# Antibody Fv variants against ribosomal protein bS6

The target is bS6, a protein of the small ribosomal subunit, from Caminibacter mediatlanticus. Its binding site combines a patch of β-strands with an adjoining loop and presents nonpolar, aromatic and charged side chains.

Target sequence: MSLRHYETMVIVKPTLTDEEKEAIIDNIKKVISDFKGEVVAVDNIGVRELAYPIEKFERGHYYIIYYKAPAEAVIELERQLRYNEEVLRFMTVKYETKKDIKRWEEMAKNV

Starting Fv: VH: EVQLVESGGGLVQPGGSLRLSCAASGFSLSNYAIHWVRQAPGKGLEWVASIVSGEDYIYYADSVKGRFTISADTSKNTAYLQMNSLRAEDTAVYYCARELYFGMATFAYWGQGTLVTVSS VL: DIQMTQSPSSLSASVGDRVTITCRASQSISNNLAWYQQKPGKAPKLLIYSASTLQSGVPSRFSGSRSGTDFTLTISSLQPEDFATYYCQQAKRLPLTFGQGTKVEIK

Predicted structure:
Amino acid sequence: MSLRHYETMVIVKPTLTDEEKEAIIDNIKKVISDFKGEVVAVDNIGVRELAYPIEKFERGHYYIIYYKAPAEAVIELERQLRYNEEVLRFMTVKYETKKDIKRWEEMAKNV
Amino acid sequence: EVQLVESGGGLVQPGGSLRLSCAASGFSLSNYAIHWVRQAPGKGLEWVASIVSGEDYIYYADSVKGRFTISADTSKNTAYLQMNSLRAEDTAVYYCARELYFGMATFAYWGQGTLVTVSS
Amino acid sequence: DIQMTQSPSSLSASVGDRVTITCRASQSISNNLAWYQQKPGKAPKLLIYSASTLQSGVPSRFSGSRSGTDFTLTISSLQPEDFATYYCQQAKRLPLTFGQGTKVEIK
């Protein structure tokens, strides 16, 4: 089972405390680690105003997680994110070609 | 790889209709907002319409409200812009664009554009 | 609606020059500002988002900054391939609005 390159963007409610936000990120790391994956970088983009509301929120706190994991880790991660009421939106991109993986590595390094 | 390909442009008389398509690949339309942006010949860029999360939220520029309808078919991963009651001032290259990050409305991915000419 | 006033409308510069383009928002947009480069016959290309964050694959000679409602795109050392029209765009809220563009000509 080979590890694949992933990027998951997560938008959480901006009203969460720093501790609540950290707990969400720590759980993401734990899920990835439980499947023998590796979190390479976490880009804490911060609170941004949304050009259009998500669930009536006009702001969201954005994180980008760069990680290597088996596909099963992504399935479980997205399941947990889907059921977390404090997560407004998440999206995962898989990087597969040699060119795309190089770009992924550059983005993760520059965090 | 993210790609957007517009089609459906052409020559049409004032008052006529056209439907533009934006075929997406490398991502799911259900996960991102899709935007239409147009550019009249020799002019700047103008936002036209947005569709967010399929058809949950739809927005139009005032200049096209009531005449244009944006939609998406997630099974075909394609967005559409139905343009009715066309006017000469609608003449433009029409781009579809996807935002870099959901909700931020900064356009990292653009199609090549499709030309709509509205002329007698 | 938020209006974006871009200046200058055109400029000529030599290879190696430092070029500055400015954009003013009619009201606060925080850091919700993007810069695009557009070459003739091509779609716009995102250069900078969130006022100062460089998009992946964009040369480091491009940078962006903000002072209140004034935004600046800087090209530190102009290259021949930088001939293009540049647009700013506010991403604060709908309707999204663009500056009128700045045409950069290389001499």

HC and LC mark the binder's heavy and light chains, each numbered sequentially rather than by an antibody scheme. All structures and binding effects are computed and, however plausible, remain unmeasured. The starting Fv is the first running best.

## 1. HC E55D + HC F102T + LC K92R

HC E55 (CDR-H2) has no steady contact, HC F102 (CDR-H3) lies against target Y52, I54, R89 and M91, and LC K92 (CDR-L3) forms a salt bridge with target E49. Engineered into the running best, these edits are predicted to tighten binding, and all are kept.

HC D55 pairs with target R89, touches I54 and hydrogen-bonds to the backbone of target E55, despite their like charges. HC T102 retains only phenylalanine's backbone hydrogen bond to target Y62, while LC R92 keeps the salt bridge and adds packing. This mutant alone cannot apportion the credit.

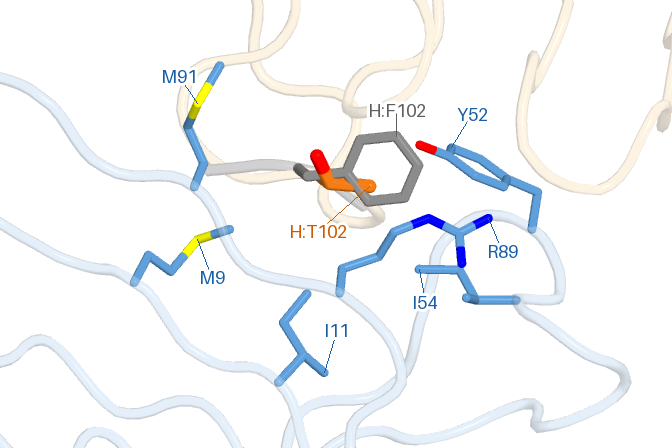
HC F102T near target Y52, I54, R89 and M91, with the old side chain gray, the new one orange and target residues blue. Here and below, any dashes link polar atoms that lie close in one sampled model; the discussion ignores those that don't recur across predictions.

## 2. HC T102F

HC T102 holds target Y62 through its backbone. With phenylalanine restored, the modelled complex appears less stable than the running best, so threonine stays.

The ring regains target Y52, I54, R89 and M91, but HC D55 loses contact with target E55. Bulk here may interfere with the seating of CDR-H2.

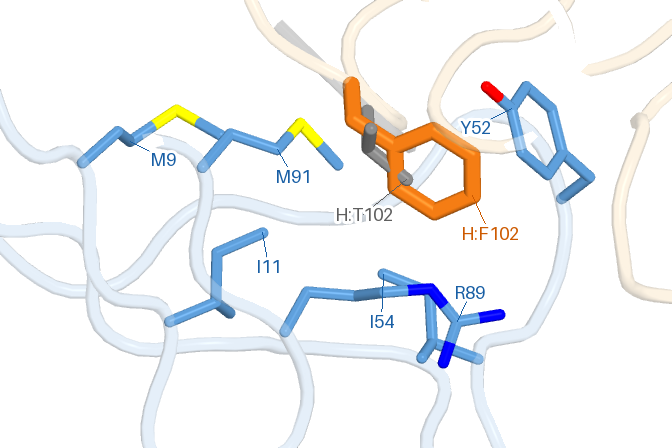
HC T102F beside target Y52, I54, R89 and M91.

## 3. LC R92H

LC R92 rests against target E49 and pairs with its charge. Histidine is predicted to be about neutral for binding and is not adopted.

The packing survives without the salt bridge, and LC N32 and LC S50 gain hydrogen bonds to target R48, which may compensate.

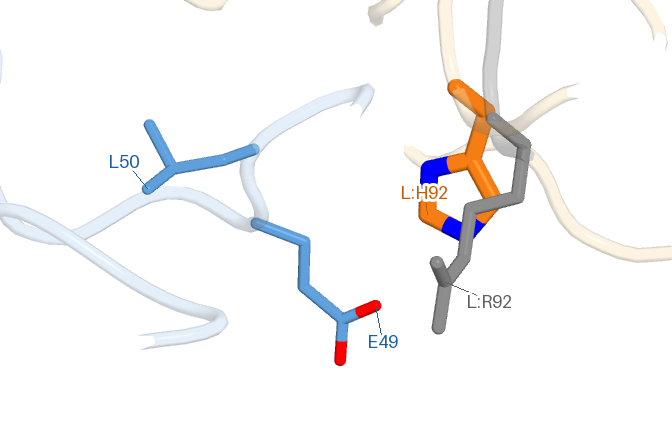
LC R92H with target E49 and L50.

## 4. HC G54F

HC G54, in CDR-H2, only grazes target R89. In comparison to the running best, the binder carrying G54F shows a predicted gain in affinity, and the edit is carried forward.

The ring settles against target Y52 and R89, probably covering surface that glycine leaves open. Aromatic rings suit both a tyrosine neighbor and arginine's flat, charged end. Elsewhere, HC N31 gains contact with target M91.

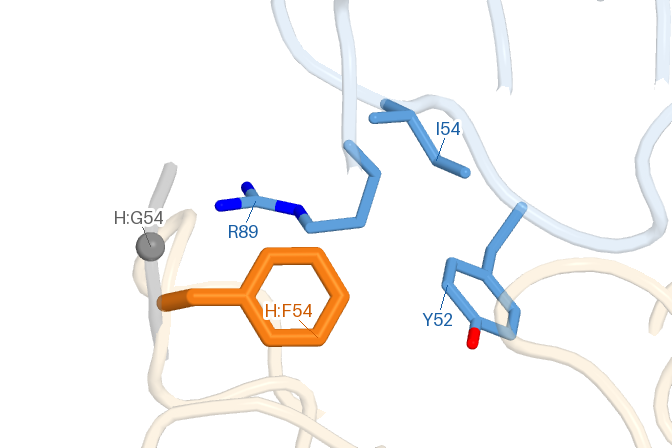
HC G54F among target Y52, I54 and R89.

## 5. HC A33Y

HC A33, in CDR-H1, sits against target Y52. As far as predicted binding goes, A33Y is strongly detrimental, and alanine stays.

Tyrosine touches the same residue, while HC N31 loses target M91 and LC N32 loses its hydrogen bond to the target E49 backbone. The space beside target Y52 seems too tight for another ring.

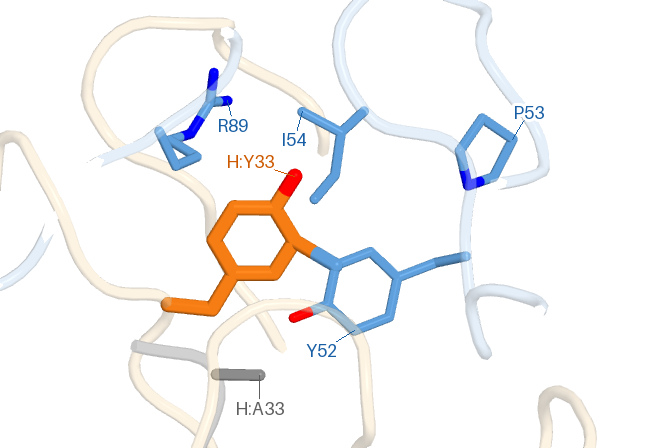
HC A33Y with target Y52, P53, I54 and R89.

## 6. HC G103I

The backbone of HC G103, in CDR-H3, hydrogen-bonds to target Y52 and to the backbone of A51. Engineered into the running best, G103I is predicted to loosen binding severely and is discarded.

The mutant cannot be placed reliably, so its contacts are unknown. A side chain here plausibly obstructs the close approach that backbone pairing requires.

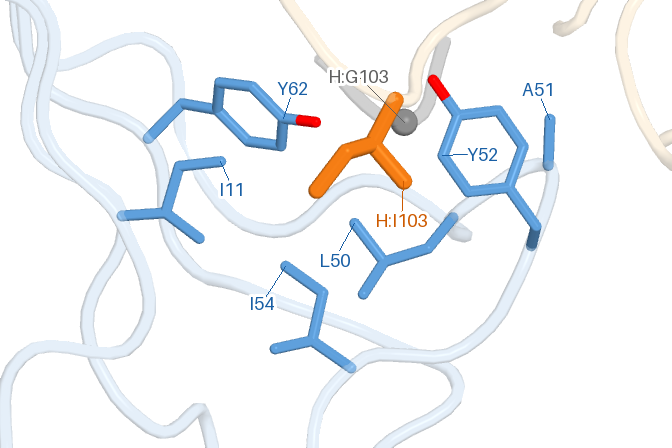
HC G103I amid target L50, A51, Y52, I54 and Y62.

## 7. HC F54Y

HC F54 lies against target Y52 and R89. Carrying F54Y, the modelled complex appears less stable than the running best, and phenylalanine remains.

Tyrosine still meets target R89 but trades packing against Y52 for a hydrogen bond. Nonpolar contact seems the more valuable here, perhaps because a hydroxyl must shed water to bind.

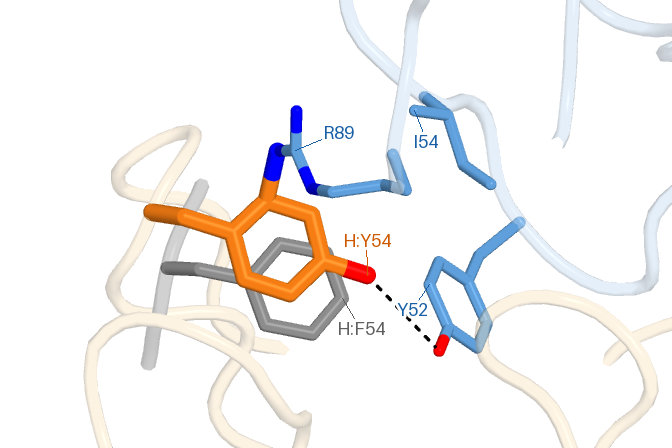
HC F54Y next to target Y52, I54 and R89.

## 8. HC T102F

With HC F54 present, HC T102 touches target R89 as well as bonding to Y62. In this background, T102F is predicted to be highly unfavorable for binding and is rejected.

The ring reaches target Y52, I54 and R89, and HC D55 again loses its hydrogen bond to the target E55 backbone. Competition with HC F54 for target Y52 and R89 could explain the larger penalty.

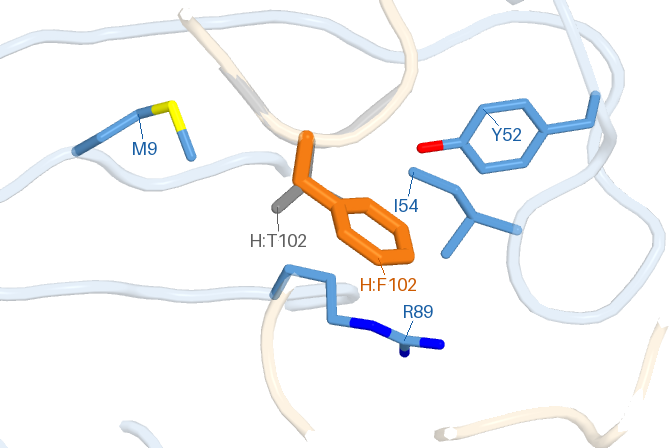
HC T102F with target M9, Y52, I54 and R89.

## 9. HC M104W

HC M104, in CDR-H3, contacts target R48 and Y62. In comparison to the running best, the binder carrying M104W shows a predicted gain in affinity and takes its place.

Tryptophan keeps both partners, extends to target I45 and adds a backbone hydrogen bond to R48. HC Y101 also gains target I45 and Y62. The broad indole probably covers this patch better than a thin, flexible methionine.

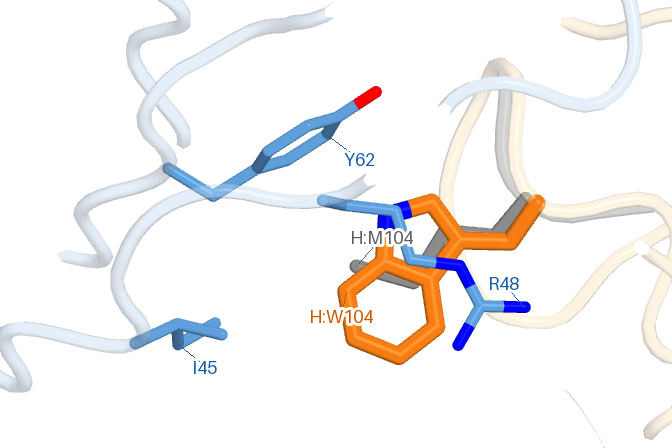
HC M104W against target I45, R48 and Y62.

## 10. HC Y57E + HC G103A + LC L94I

HC Y57 (CDR-H2) brushes target P53 and K56, HC G103 bonds to A51 and Y52, and LC L94 (CDR-L3) lightly touches those same two residues. As far as predicted binding goes, the combination is strongly detrimental, and none of it is kept.

No dependable binding geometry emerges. Replacing the glycine is a plausible cause, given mutant 6, but the other edits may contribute.

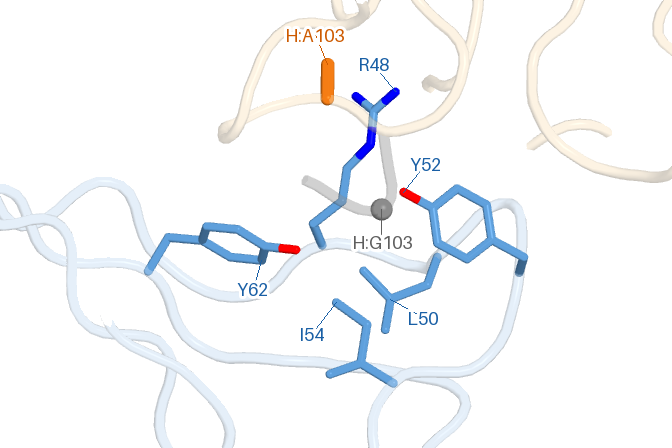
HC G103A, laid onto the earlier design's pose, with target R48, L50, Y52, I54 and Y62.

## 11. HC E99D

HC E99, in CDR-H3, touches target Y52 and hydrogen-bonds to it. Engineered into the running best, E99D is predicted to roughly preserve binding, and glutamate stays.

Aspartate maintains both interactions, although HC F54 slips off target Y52. Either length of acid apparently serves.

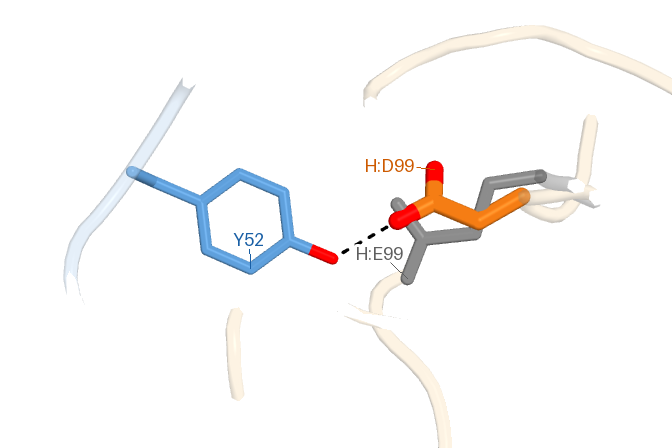
HC E99D with target Y52.

## 12. HC T102P

HC T102 now touches target I54 and retains its backbone bond to Y62. Carrying T102P, the modelled complex appears more stable and becomes the running best.

Proline keeps that bond and contacts target M9, while LC R92 gains a hydrogen bond to the target L50 backbone. The compact ring may stiffen CDR-H3 in its bound shape without crowding CDR-H2.

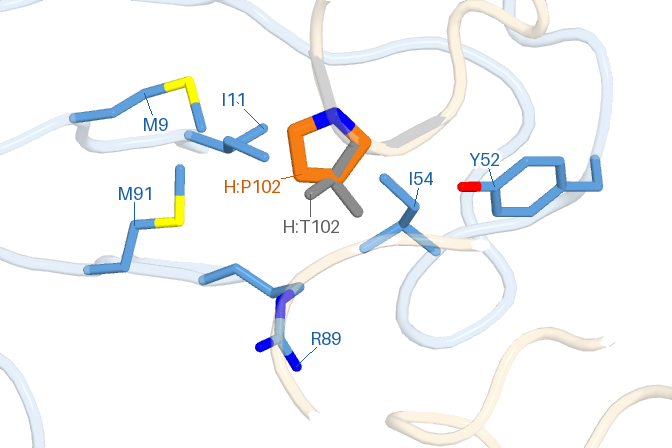
HC T102P near target M9, I11, Y52, I54 and R89.

## 13. HC F54S + HC P102M + HC A105M

HC F54 covers target Y52 and R89, HC P102 meets M9 and bonds to Y62, and HC A105 (CDR-H3) skims A51. Together, these edits are predicted to be highly unfavorable for binding, and all are dropped.

Serine scarcely reaches target R89. HC M102 contacts target Y52, I54 and R89, much as phenylalanine does, and HC M105 meets A51 and Y52. Losing the CDR-H2 ring and enlarging HC 102 both fit earlier trends, but neither is isolated here.

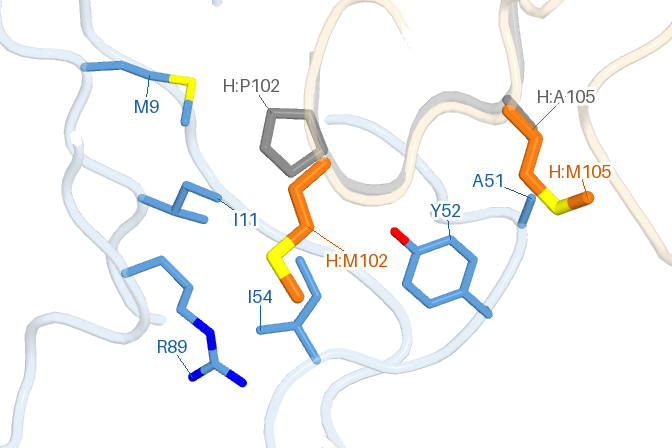
HC P102M and HC A105M with target M9, A51, Y52, I54 and R89.

## 14. HC A33G

The methyl group of HC A33 touches target Y52. In comparison to the running best, the binder carrying A33G shows essentially no change in predicted affinity, and alanine is retained.

Glycine makes a backbone hydrogen bond to target Y52 instead. Taken with mutant 5, this suggests that smallness matters more than the methyl contact.

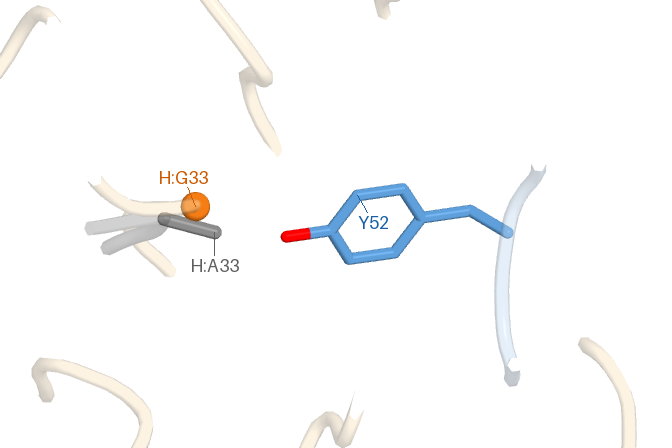
HC A33G beside target Y52.

## 15. HC G103I

HC G103, now flanked by proline and tryptophan, still bonds through its backbone to target A51 and Y52. As far as predicted binding goes, G103I is strongly detrimental, and glycine stays.

Isoleucine contacts target L50, Y52 and I54, but the backbone bonds vanish, and HC A33 and HC F54 both lose target Y52. The side chain appears to wedge the loops apart.

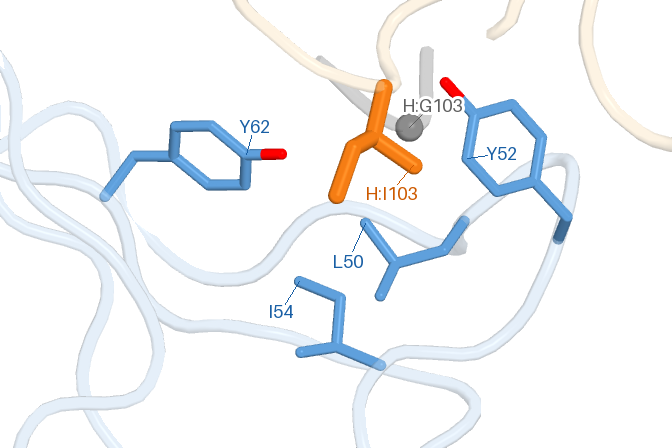
HC G103I among target L50, Y52, I54 and Y62.

## 16. HC Y101T

HC Y101, in CDR-H3, spans target M9, I45, Y62 and I64. Engineered into the running best, Y101T is predicted to loosen binding and is not kept.

Threonine reaches only target Y62, and HC T106 loses its hydrogen bond to target R48. A short side chain probably leaves this hydrophobic strand surface uncovered.

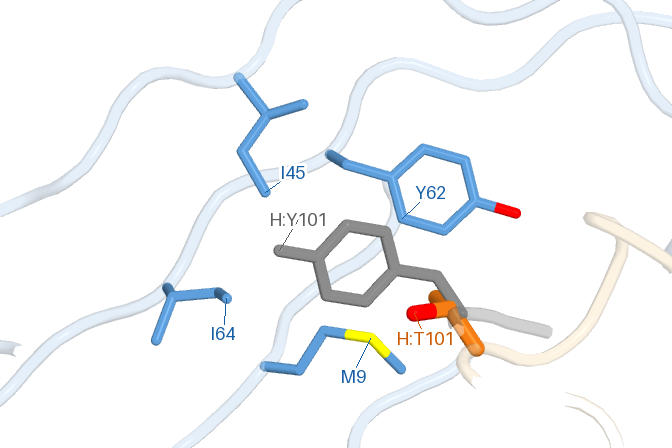
HC Y101T with target M9, I45, Y62 and I64.

## 17. LC R92L

LC R92 forms its salt bridge with target E49 and a hydrogen bond to the L50 backbone. Carrying R92L, the modelled complex appears less stable than the running best, so arginine remains.

Leucine touches target E49 but makes neither polar interaction, although LC R93 picks up a salt bridge to E49. Since histidine is tolerated in an earlier background, polarity may matter more here than charge.

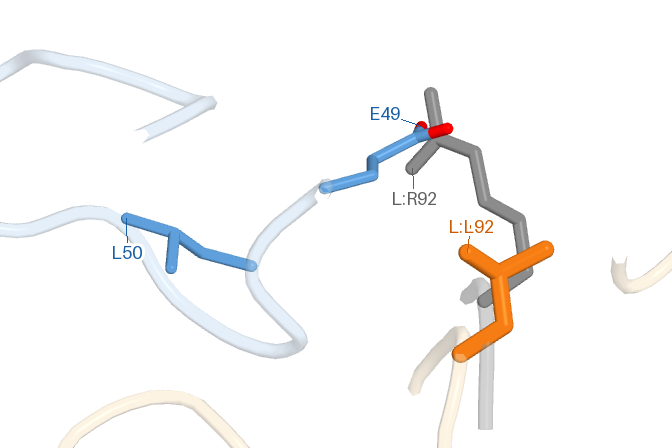
LC R92L near target E49 and L50.

## What the predictions favor

The best design overall is mutant 12, which is predicted to bind far better than the start, with a confidently modelled interface. It carries HC G54F + HC E55D + HC F102P + HC M104W + LC K92R.

Final Fv: VH: EVQLVESGGGLVQPGGSLRLSCAASGFSLSNYAIHWVRQAPGKGLEWVASIVSFDDYIYYADSVKGRFTISADTSKNTAYLQMNSLRAEDTAVYYCARELYPGWATFAYWGQGTLVTVSS VL: DIQMTQSPSSLSASVGDRVTITCRASQSISNNLAWYQQKPGKAPKLLIYSASTLQSGVPSRFSGSRSGTDFTLTISSLQPEDFATYYCQQARRLPLTFGQGTKVEIK

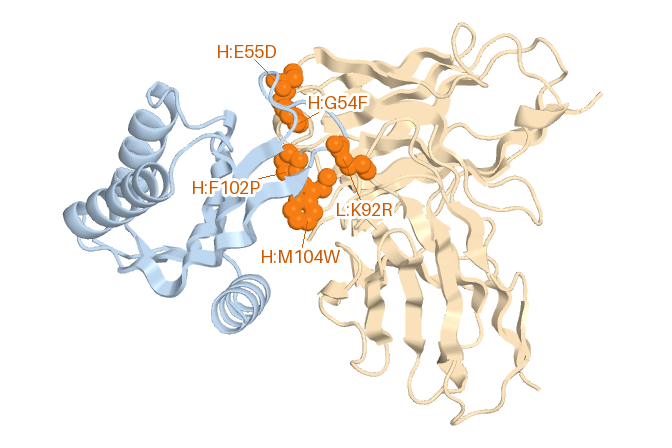
The final complex, with the target pale blue, the binder pale orange and side chains that differ from the start as orange spheres.

The interface centers on target Y52 and its loop. The predictions favor glycine at HC 103 for backbone pairing, alanine or glycine at HC 33, and either acid at HC 99. Phenylalanine at HC 54 covers target Y52 and R89 and is preferred to glycine or tyrosine.

On the strands, large aromatics are favored: HC Y101 over target M9, I45, Y62 and I64, and HC W104 over I45, R48 and Y62. Between them, HC 102 does best compact, with proline ahead of threonine. Target E49 suits a polar partner such as arginine at LC 92. HC D55 is retained, but its contribution is never isolated.

The models argue against bulk at HC 33, HC 102 and HC 103, a short side chain at HC 101, and leucine at LC 92. Added contacts tend not to help when they displace neighboring residues or break the backbone pairing with the target loop.